A nanobody against ribosomal protein eS17 from a Lokiarchaeota archaeon

The surface this nanobody covers is made of helix faces bearing aromatic, aliphatic and lysine side chains, together with a neighbouring loop whose backbone is open to hydrogen bonding. It belongs to the small ribosomal subunit protein eS17 of a Candidatus Lokiarchaeota archaeon. Structures and outcomes here are all computed, and none has been measured in a lab.

Target sequence: MCGKVRTETIKKYANKIYETFSDKFNLDFENNKKVLKDYTIYNSKHFRNRIAGYITRILKTKMMQEKIDNQDTS

Starting nanobody: QVQLVESGGGSVQAGGSLRLSCAASGKTDSINAMGWFRQAPGKEREGVAALSTRRDITYYADSVKGRFTVSLDNAKNTVYLQMNSLKPEDTALYYCAAGLIFIKHKLSADDFDYWGQGTQVTVSA

Modelled complex:
């Protein structure tokens, strides 16, 4: 389905919101949806879910990168 | 895509009033935040006022509280900035901004996706 918010826009907001409220987000997608609901106003649950999903991905990627950096020998 | 067109700028003596308007067009159903920013020569762009298009929530810069009022037309396509008791330090290029999400945080230009071209406000002593 065309007409949804572009992926680059989702990434922009996800990065901004994560940087702003980073200590409130974790690896739990449901927690991340709740944080977005508490700290943002939007007209679409789908939009919130996409942003929460991307924030969850940011955290998973950071965790994986930290494991790689700590191992050195991979 | 959203287009923003500001109007209402001009020159006025200190103590005077101006009302800025910003008409939004295009995919306006997706807009959840609207606001006003300003930039004086040699300074960073600063937030002036913003509101949620969905709830009765507004933010103001400390320097304009009590003097400026941001409001939204019920048709949801036009935001206004009523500027009273104007001071020379209010002189700036005023920009309308719109965002897809209203973030309950400080006024930050990074929170906005669409920008007008600006309207000049000049306040003489």
């Amino acid at each position: 389905m065309c007409g949804k918010v572009r992926t680059e826009t989702i990434k922009k907001y996800a990065n901004k919101i994560y940087e702003t409220f980073s200590d409130k987000f974790n690896l739990d997608f449901e927690n991340n949806k709740k944080v977005l609901k508490d700290y943002t106003i939007y007209n679409s649950k789908h939009f919130r879910n996409r942003i929460a999903g991307y924030i969850t991905r940011i955290l998973k990627t950071k965790m994986m990168q930290e494991k790689i950096d700590n191992q050195d020998t991979s | 895509q959203v287009q923003l067109v500001e109007s209402g700028g001009g020159s006025v003596q200190a103590g005077g009033s101006l009302r800025l308007s910003c008409a939004a067009s295009g995919k306006t159903d997706s807009i959840n935040a609207m606001g006003w920013f300003r930039q004086a020569p040699g300074k960073e762009r600063e937030g002036v006022a913003a509101l949620s298009t969905r709830r009765d929530i507004t933010y103001y810069a400390d320097s304009v509280k009590g003097r400026f009022t941001v409001s939204l037309d019920n048709a949801k396509n036009t935001v206004y900035l009523q500027m009273n008791s104007l001071k020379p330090e209010d002189t700036a290029l005023y920009y309308c901004a719109a965002g897809l999400i209203f973030i309950k945080h400080k006024l930050s230009a990074d929170d906005f996706d669409y920008w007008g071209q600006g309207t000049q406000v000049t306040v003489s002593a």

Residues are numbered sequentially along each chain, without an antibody numbering scheme. Every mutation is in the binder, and each variant is built on and compared with the template, meaning the best design so far.

The variant with isoleucine 103 to serine, in CDR3, is predicted to bind far worse. Ile103 rests against target Tyr13, Ile17 and Phe21, whereas the serine variant has no reliable binding pose. A small hydroxyl group probably cannot cover this hydrophobic patch.

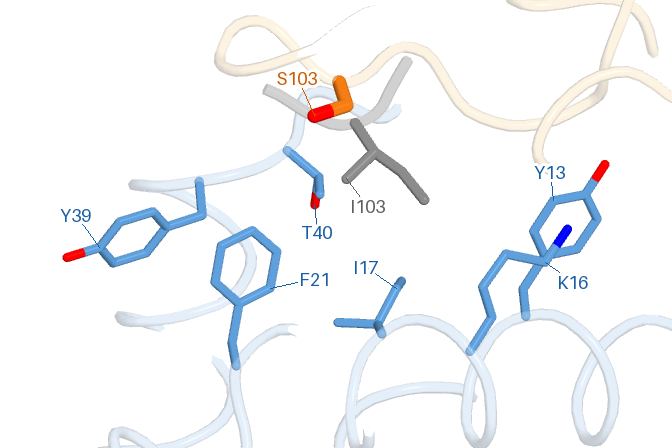
Isoleucine 103 to serine, with the old side chain gray, the new one orange and target residues, including Tyr13, Ile17 and Phe21, blue. Dashes in these pictures mark polar contacts in a single prediction; the text follows the consensus of the predictions, so the two can differ.

With isoleucine 57 to leucine, in CDR2, predicted affinity is retained. Either side chain only grazes target Ile41, so the position of the branch seems to matter little.

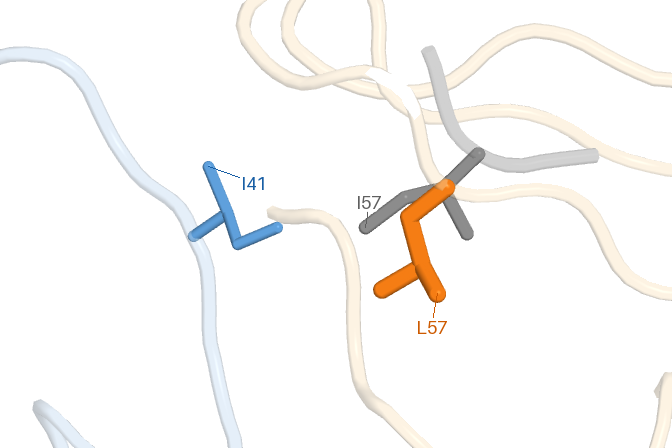
Isoleucine 57 to leucine beside target Ile41.

For aspartate 29 to glutamate, in CDR1, computed affinity stays level. Aspartate has no stable contact with the target, and the longer glutamate merely brushes its Asn43.

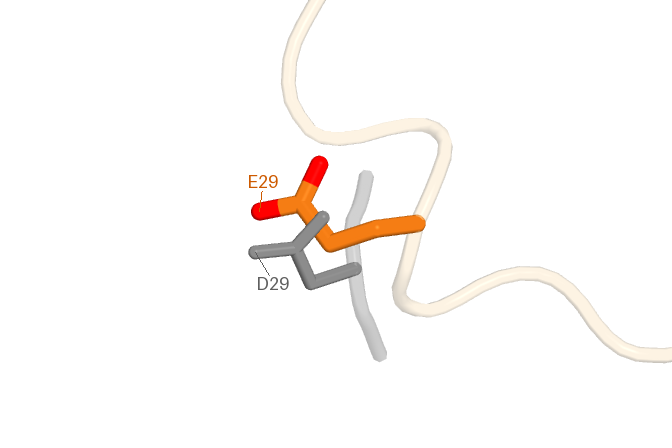
Aspartate 29 to glutamate, with no target residue near enough to draw.

Together, asparagine 32 to aspartate, arginine 54 to lysine, lysine 104 to leucine and histidine 105 to asparagine severely compromise predicted affinity. In the template, Asn32 meets target Tyr42, Arg54 meets Ile41 and Asn43, Lys104 lies along Tyr39 and Ile41, and His105 touches Thr20 and Phe21. The variant cannot be placed with confidence, and no single mutation can be blamed.

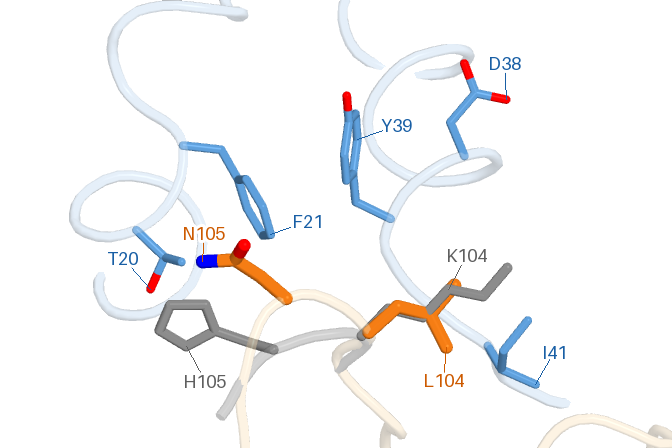
Lysine 104 to leucine and histidine 105 to asparagine near target Thr20, Phe21, Tyr39 and Ile41.

Serine 108 to threonine, in CDR3, leaves modelled affinity essentially unaltered. Serine's faint contact with target Lys16 disappears, and apparently contributed little.

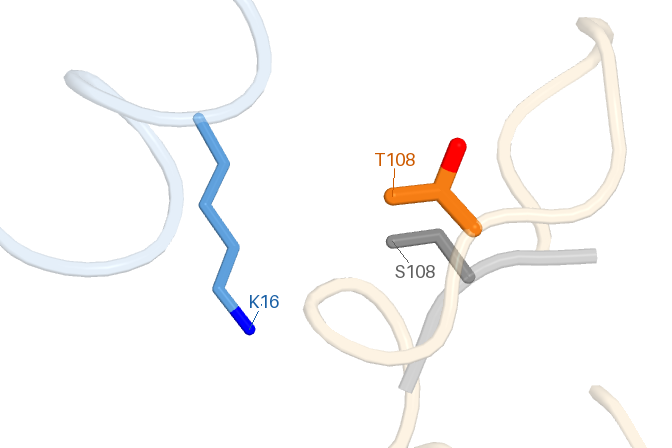
Serine 108 to threonine beside target Lys16.

The variant with isoleucine 101 to phenylalanine, in CDR3, is expected to bind worse. Ile101 nestles among target Tyr13, Thr40 and Phe47, while phenylalanine yields no dependable pose. Both are hydrophobic, so the likely problem is a rigid ring too bulky for the space.

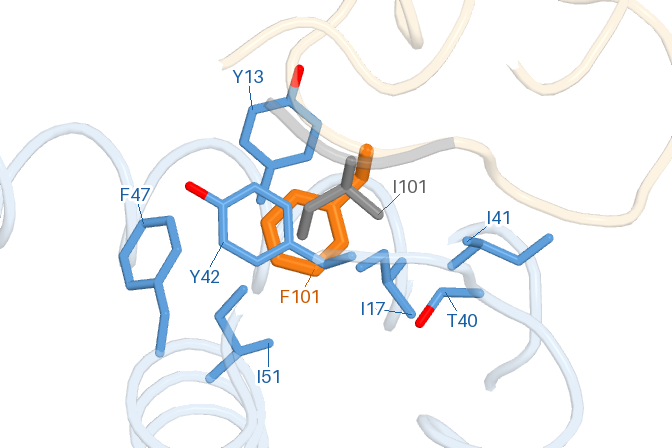
Isoleucine 101 to phenylalanine among target Tyr13, Thr40 and Phe47.

With aspartate 29 to threonine, predicted affinity is maintained. Threonine just reaches target Asn43, and the indifference to losing a charge suggests that this position lies outside the working interface.

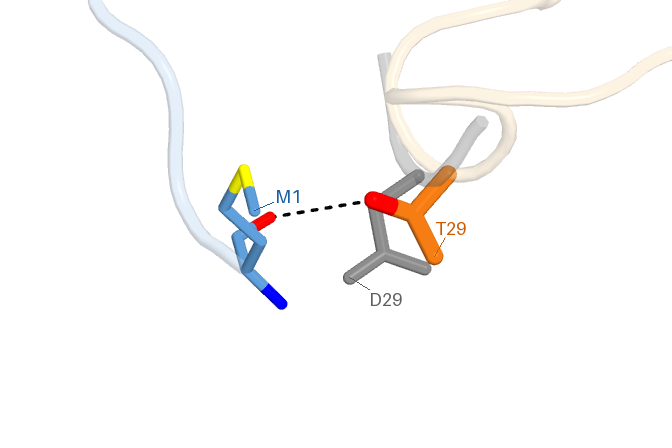
Aspartate 29 to threonine near target Met1.

For asparagine 32 to isoleucine, in CDR1, computed affinity rises. Asparagine contacts only target Tyr42, but isoleucine spans Ile41, Tyr42 and Asn43, and binder Arg54 gains a hydrogen bond to Asn43. A branched hydrocarbon plausibly fits the loop's nonpolar surfaces better than an amide does. This variant becomes the template.

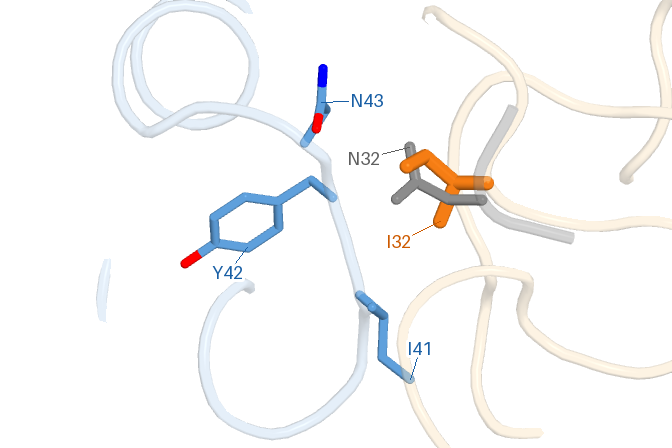
Asparagine 32 to isoleucine against target Ile41, Tyr42 and Asn43.

In CDR3, lysine 104 to arginine, histidine 105 to tyrosine, lysine 106 to glutamine and aspartate 111 to threonine jointly boost predicted affinity. Arg104 keeps the backbone pairing and packing with target Tyr39, but loses lysine's contact with Ile41 and hydrogen bond to the Asp38 backbone. Tyr105 lies against Phe21 and Tyr39 instead of Thr20, which the newly engaged Gln106 covers. Thr111 settles onto Tyr13 and Lys16, which aspartate only skimmed. Binder Ser108 also meets Lys16, while Ile101 leaves Tyr42. Broader helix coverage may explain the gain, though the credit cannot be divided. All four mutations enter the template.

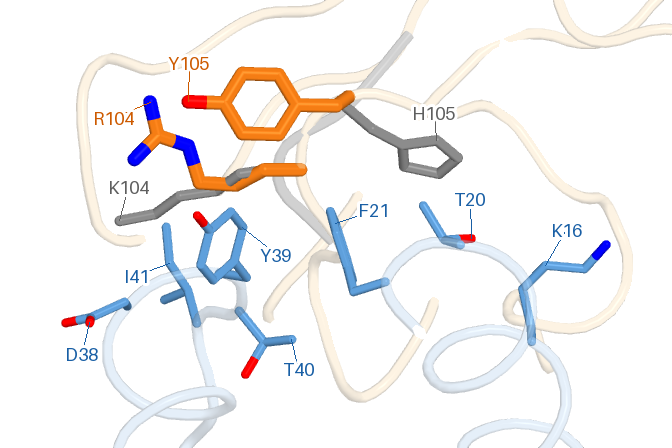
Lysine 104 to arginine and histidine 105 to tyrosine near target Phe21, Asp38 and Tyr39.

Serine 52 to alanine, arginine 54 to tryptophan, arginine 55 to asparagine and serine 108 to leucine leave modelled affinity greatly reduced. Both CDR2 arginines rest on target Ile41, which their replacements scarcely reach. Binder Ala52 and Ile57 close in on it instead, and Leu108 adds Thr20 to its Lys16 contact as Thr111 loses Lys16. The long arginine side chains may be missed, but their role is not isolated.

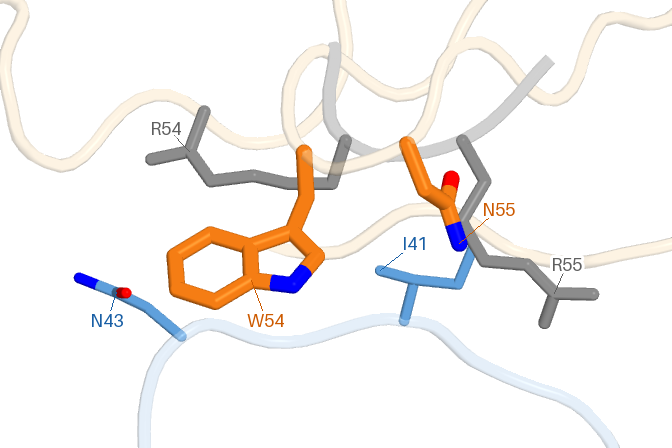
Arginine 54 to tryptophan and arginine 55 to asparagine near target Ile41 and Asn43.

The variant with leucine 100 to methionine, in CDR3, is predicted to bind about the same. Methionine keeps the packing and backbone hydrogen bond to target Tyr13 and also reaches Val5. Either hydrophobic chain seems adequate, and the template retains leucine.

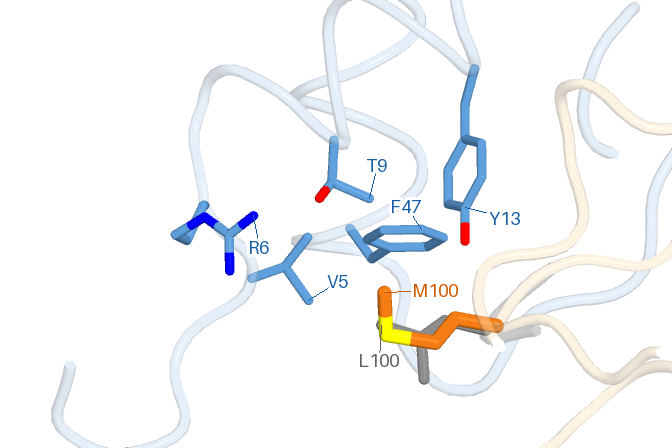
Leucine 100 to methionine near target Val5 and Tyr13.

With glycine 99 to alanine, in CDR3, predicted affinity improves. Both residues barely meet target Tyr13, so direct contact does not explain it. Binder Arg104 gains a hydrogen bond to the target's Asp38 backbone, and the added methyl may steady the binder loop by limiting its flexibility. Ala99 joins the template.

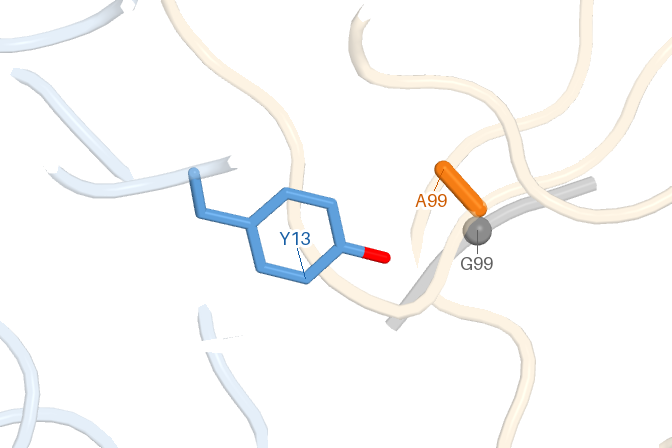
Glycine 99 to alanine beside target Tyr13.

For isoleucine 32 to glutamate, serine 52 to phenylalanine, glutamine 106 to serine and serine 108 to aspartate, computed affinity falls sharply. No convincing pose remains. In the template, Ile32 covers the target loop, Ser52 grazes Ile41, Gln106 meets Thr20 and Ser108 meets Lys16. A charge against the loop or crowding near Ile41 could each contribute.

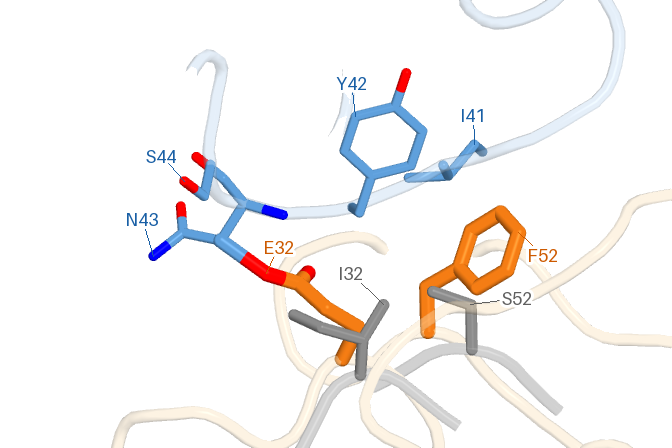
Isoleucine 32 to glutamate and serine 52 to phenylalanine near target Ile41, Tyr42 and Asn43.

The tyrosine 105 to glutamate mutation lowers predicted affinity. Glutamate still touches target Phe21 but gives up Tyr39. Binder Ile103 also loses Phe21, while Arg54 gains contact with Ile41. A ring probably suits this aromatic pair better than a carboxylate, which prefers water.

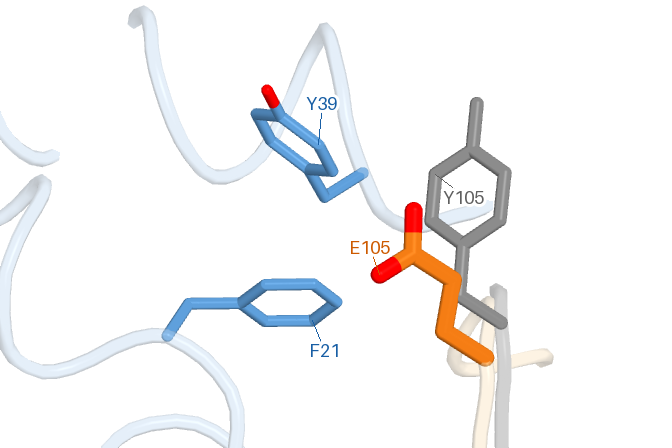
Tyrosine 105 to glutamate beside target Phe21 and Tyr39.

Isoleucine 101 to leucine, serine 108 to tyrosine, aspartate 110 to glycine and phenylalanine 112 to glutamine leave modelled affinity diminished. Leu101 keeps isoleucine's partners and adds target Ile17, Tyr108 keeps Lys16 and hydrogen bonds to Thr20, and binder Thr111 gains a backbone hydrogen bond to Tyr13. Positions 110 and 112 hardly touch target Lys12 before or after. These contacts do not account for the loss, which might come from altered support for CDR3.

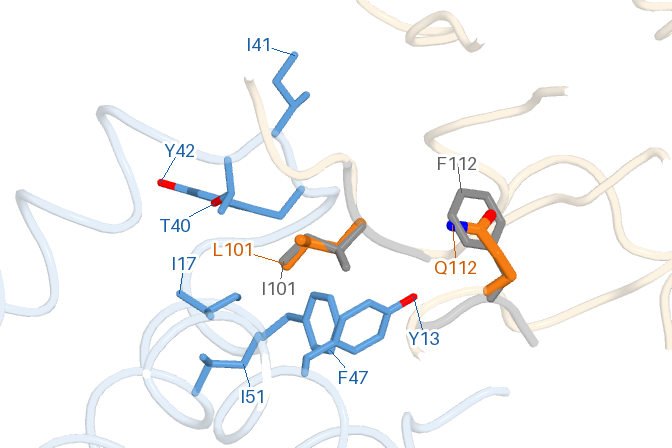
Isoleucine 101 to leucine and phenylalanine 112 to glutamine, with target Tyr13, Ile17, Thr40 and Phe47.

The variant with isoleucine 32 to asparagine, serine 52 to tryptophan, phenylalanine 102 to tyrosine and arginine 104 to valine is expected to bind far worse. It has no trustworthy pose. In the template, Phe102 and Arg104 pair their backbones with target Ile41 and Tyr39, Ile32 covers the loop and Ser52 sits at its edge. Asn32 undoes an earlier gain, but any of the others could add to the damage.

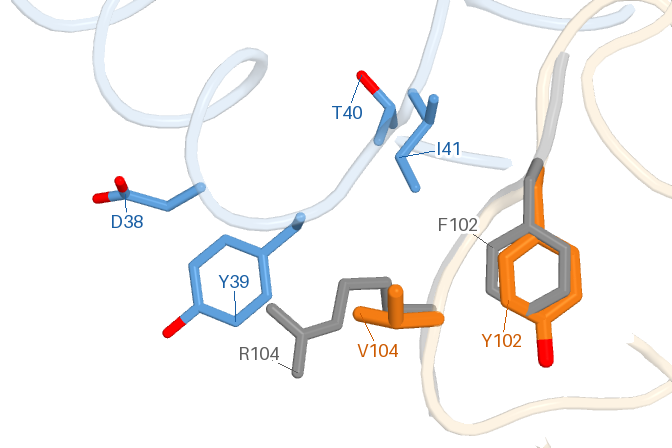
Arginine 104 to valine and phenylalanine 102 to tyrosine along target Asp38, Tyr39, Thr40 and Ile41.

With alanine 99 to phenylalanine, isoleucine 101 to valine, aspartate 110 to asparagine and aspartate 113 to glutamate, predicted affinity is much diminished. Positions 99 and 110 lose their faint contacts, and the shorter Val101 misses target Thr40. Glu113 keeps the salt bridge to Lys12 and hydrogen bond to Tyr13 but no longer packs against that ring. Binder Arg104 gains Thr40 and Ile41, yet Leu100 loses its hydrogen bond, Tyr105 leaves Phe21 and Ser108 leaves Lys16. Such scattered changes suggest that CDR3 has shifted.

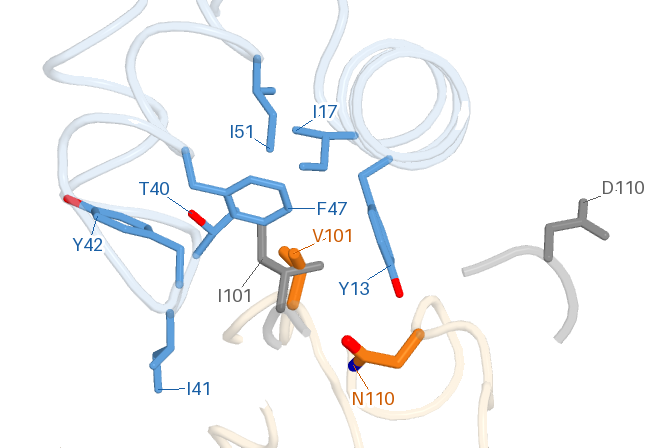
Isoleucine 101 to valine and aspartate 110 to asparagine, with target Tyr13, Thr40 and Phe47.

For aspartate 113 to isoleucine, in CDR3, computed affinity falls. Aspartate forms a salt bridge with target Lys12 and hydrogen bonds to Tyr13, while isoleucine can do neither and only skims Thr9 and Tyr13. Binder Thr111 gains a backbone hydrogen bond to Tyr13, apparently too little to compensate.

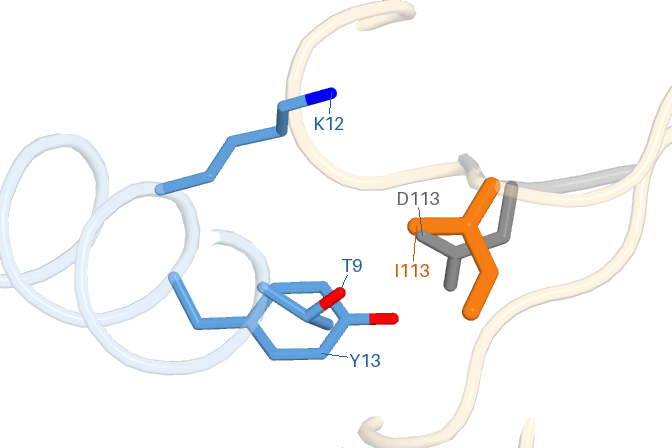
Aspartate 113 to isoleucine near target Thr9, Lys12 and Tyr13.

The best design overall is the template carrying Ile32, Ala99, Arg104, Tyr105, Gln106 and Thr111. It is predicted to bind far better than the starting nanobody, with a confidently modelled interface.

Final nanobody: QVQLVESGGGSVQAGGSLRLSCAASGKTDSIIAMGWFRQAPGKEREGVAALSTRRDITYYADSVKGRFTVSLDNAKNTVYLQMNSLKPEDTALYYCAAALIFIRYQLSADTFDYWGQGTQVTVSA

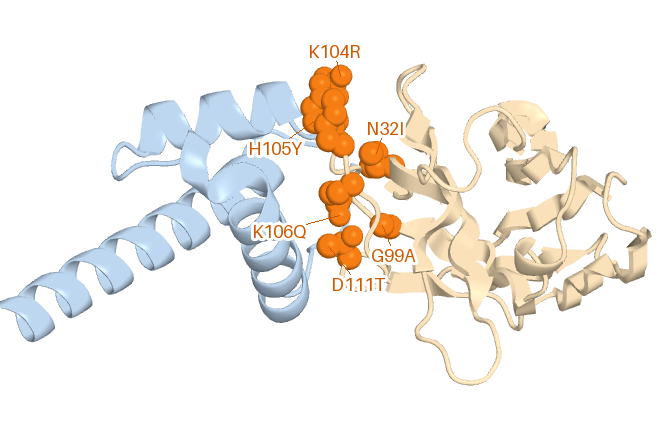
The final complex, with the target pale blue, the binder pale orange and side chains that differ from the start as orange spheres.

Against this target, the predictions favor a hydrophobic CDR3 of well-matched shape, with isoleucine 101 among target Tyr13, Thr40 and Phe47, isoleucine 103 on Ile17 and Phe21, and an aromatic residue at 105 against Phe21 and Tyr39. Binder positions 102 and 104 pair with the target backbone, while position 100 accepts leucine or methionine on Tyr13. The predictions also favor isoleucine 32 on the target loop, alanine at 99 and aspartate 113 facing Lys12 and Tyr13. Arg104, Gln106 and Thr111 are supported only as a group with Tyr105, and the CDR2 arginines seem worth keeping on similarly indirect evidence. Positions 29 and 57 tolerate the substitutions tried. The changes to avoid are a bulky ring at 101, a small polar residue at 103, an acid at 105 and a hydrocarbon in place of the carboxylate at 113.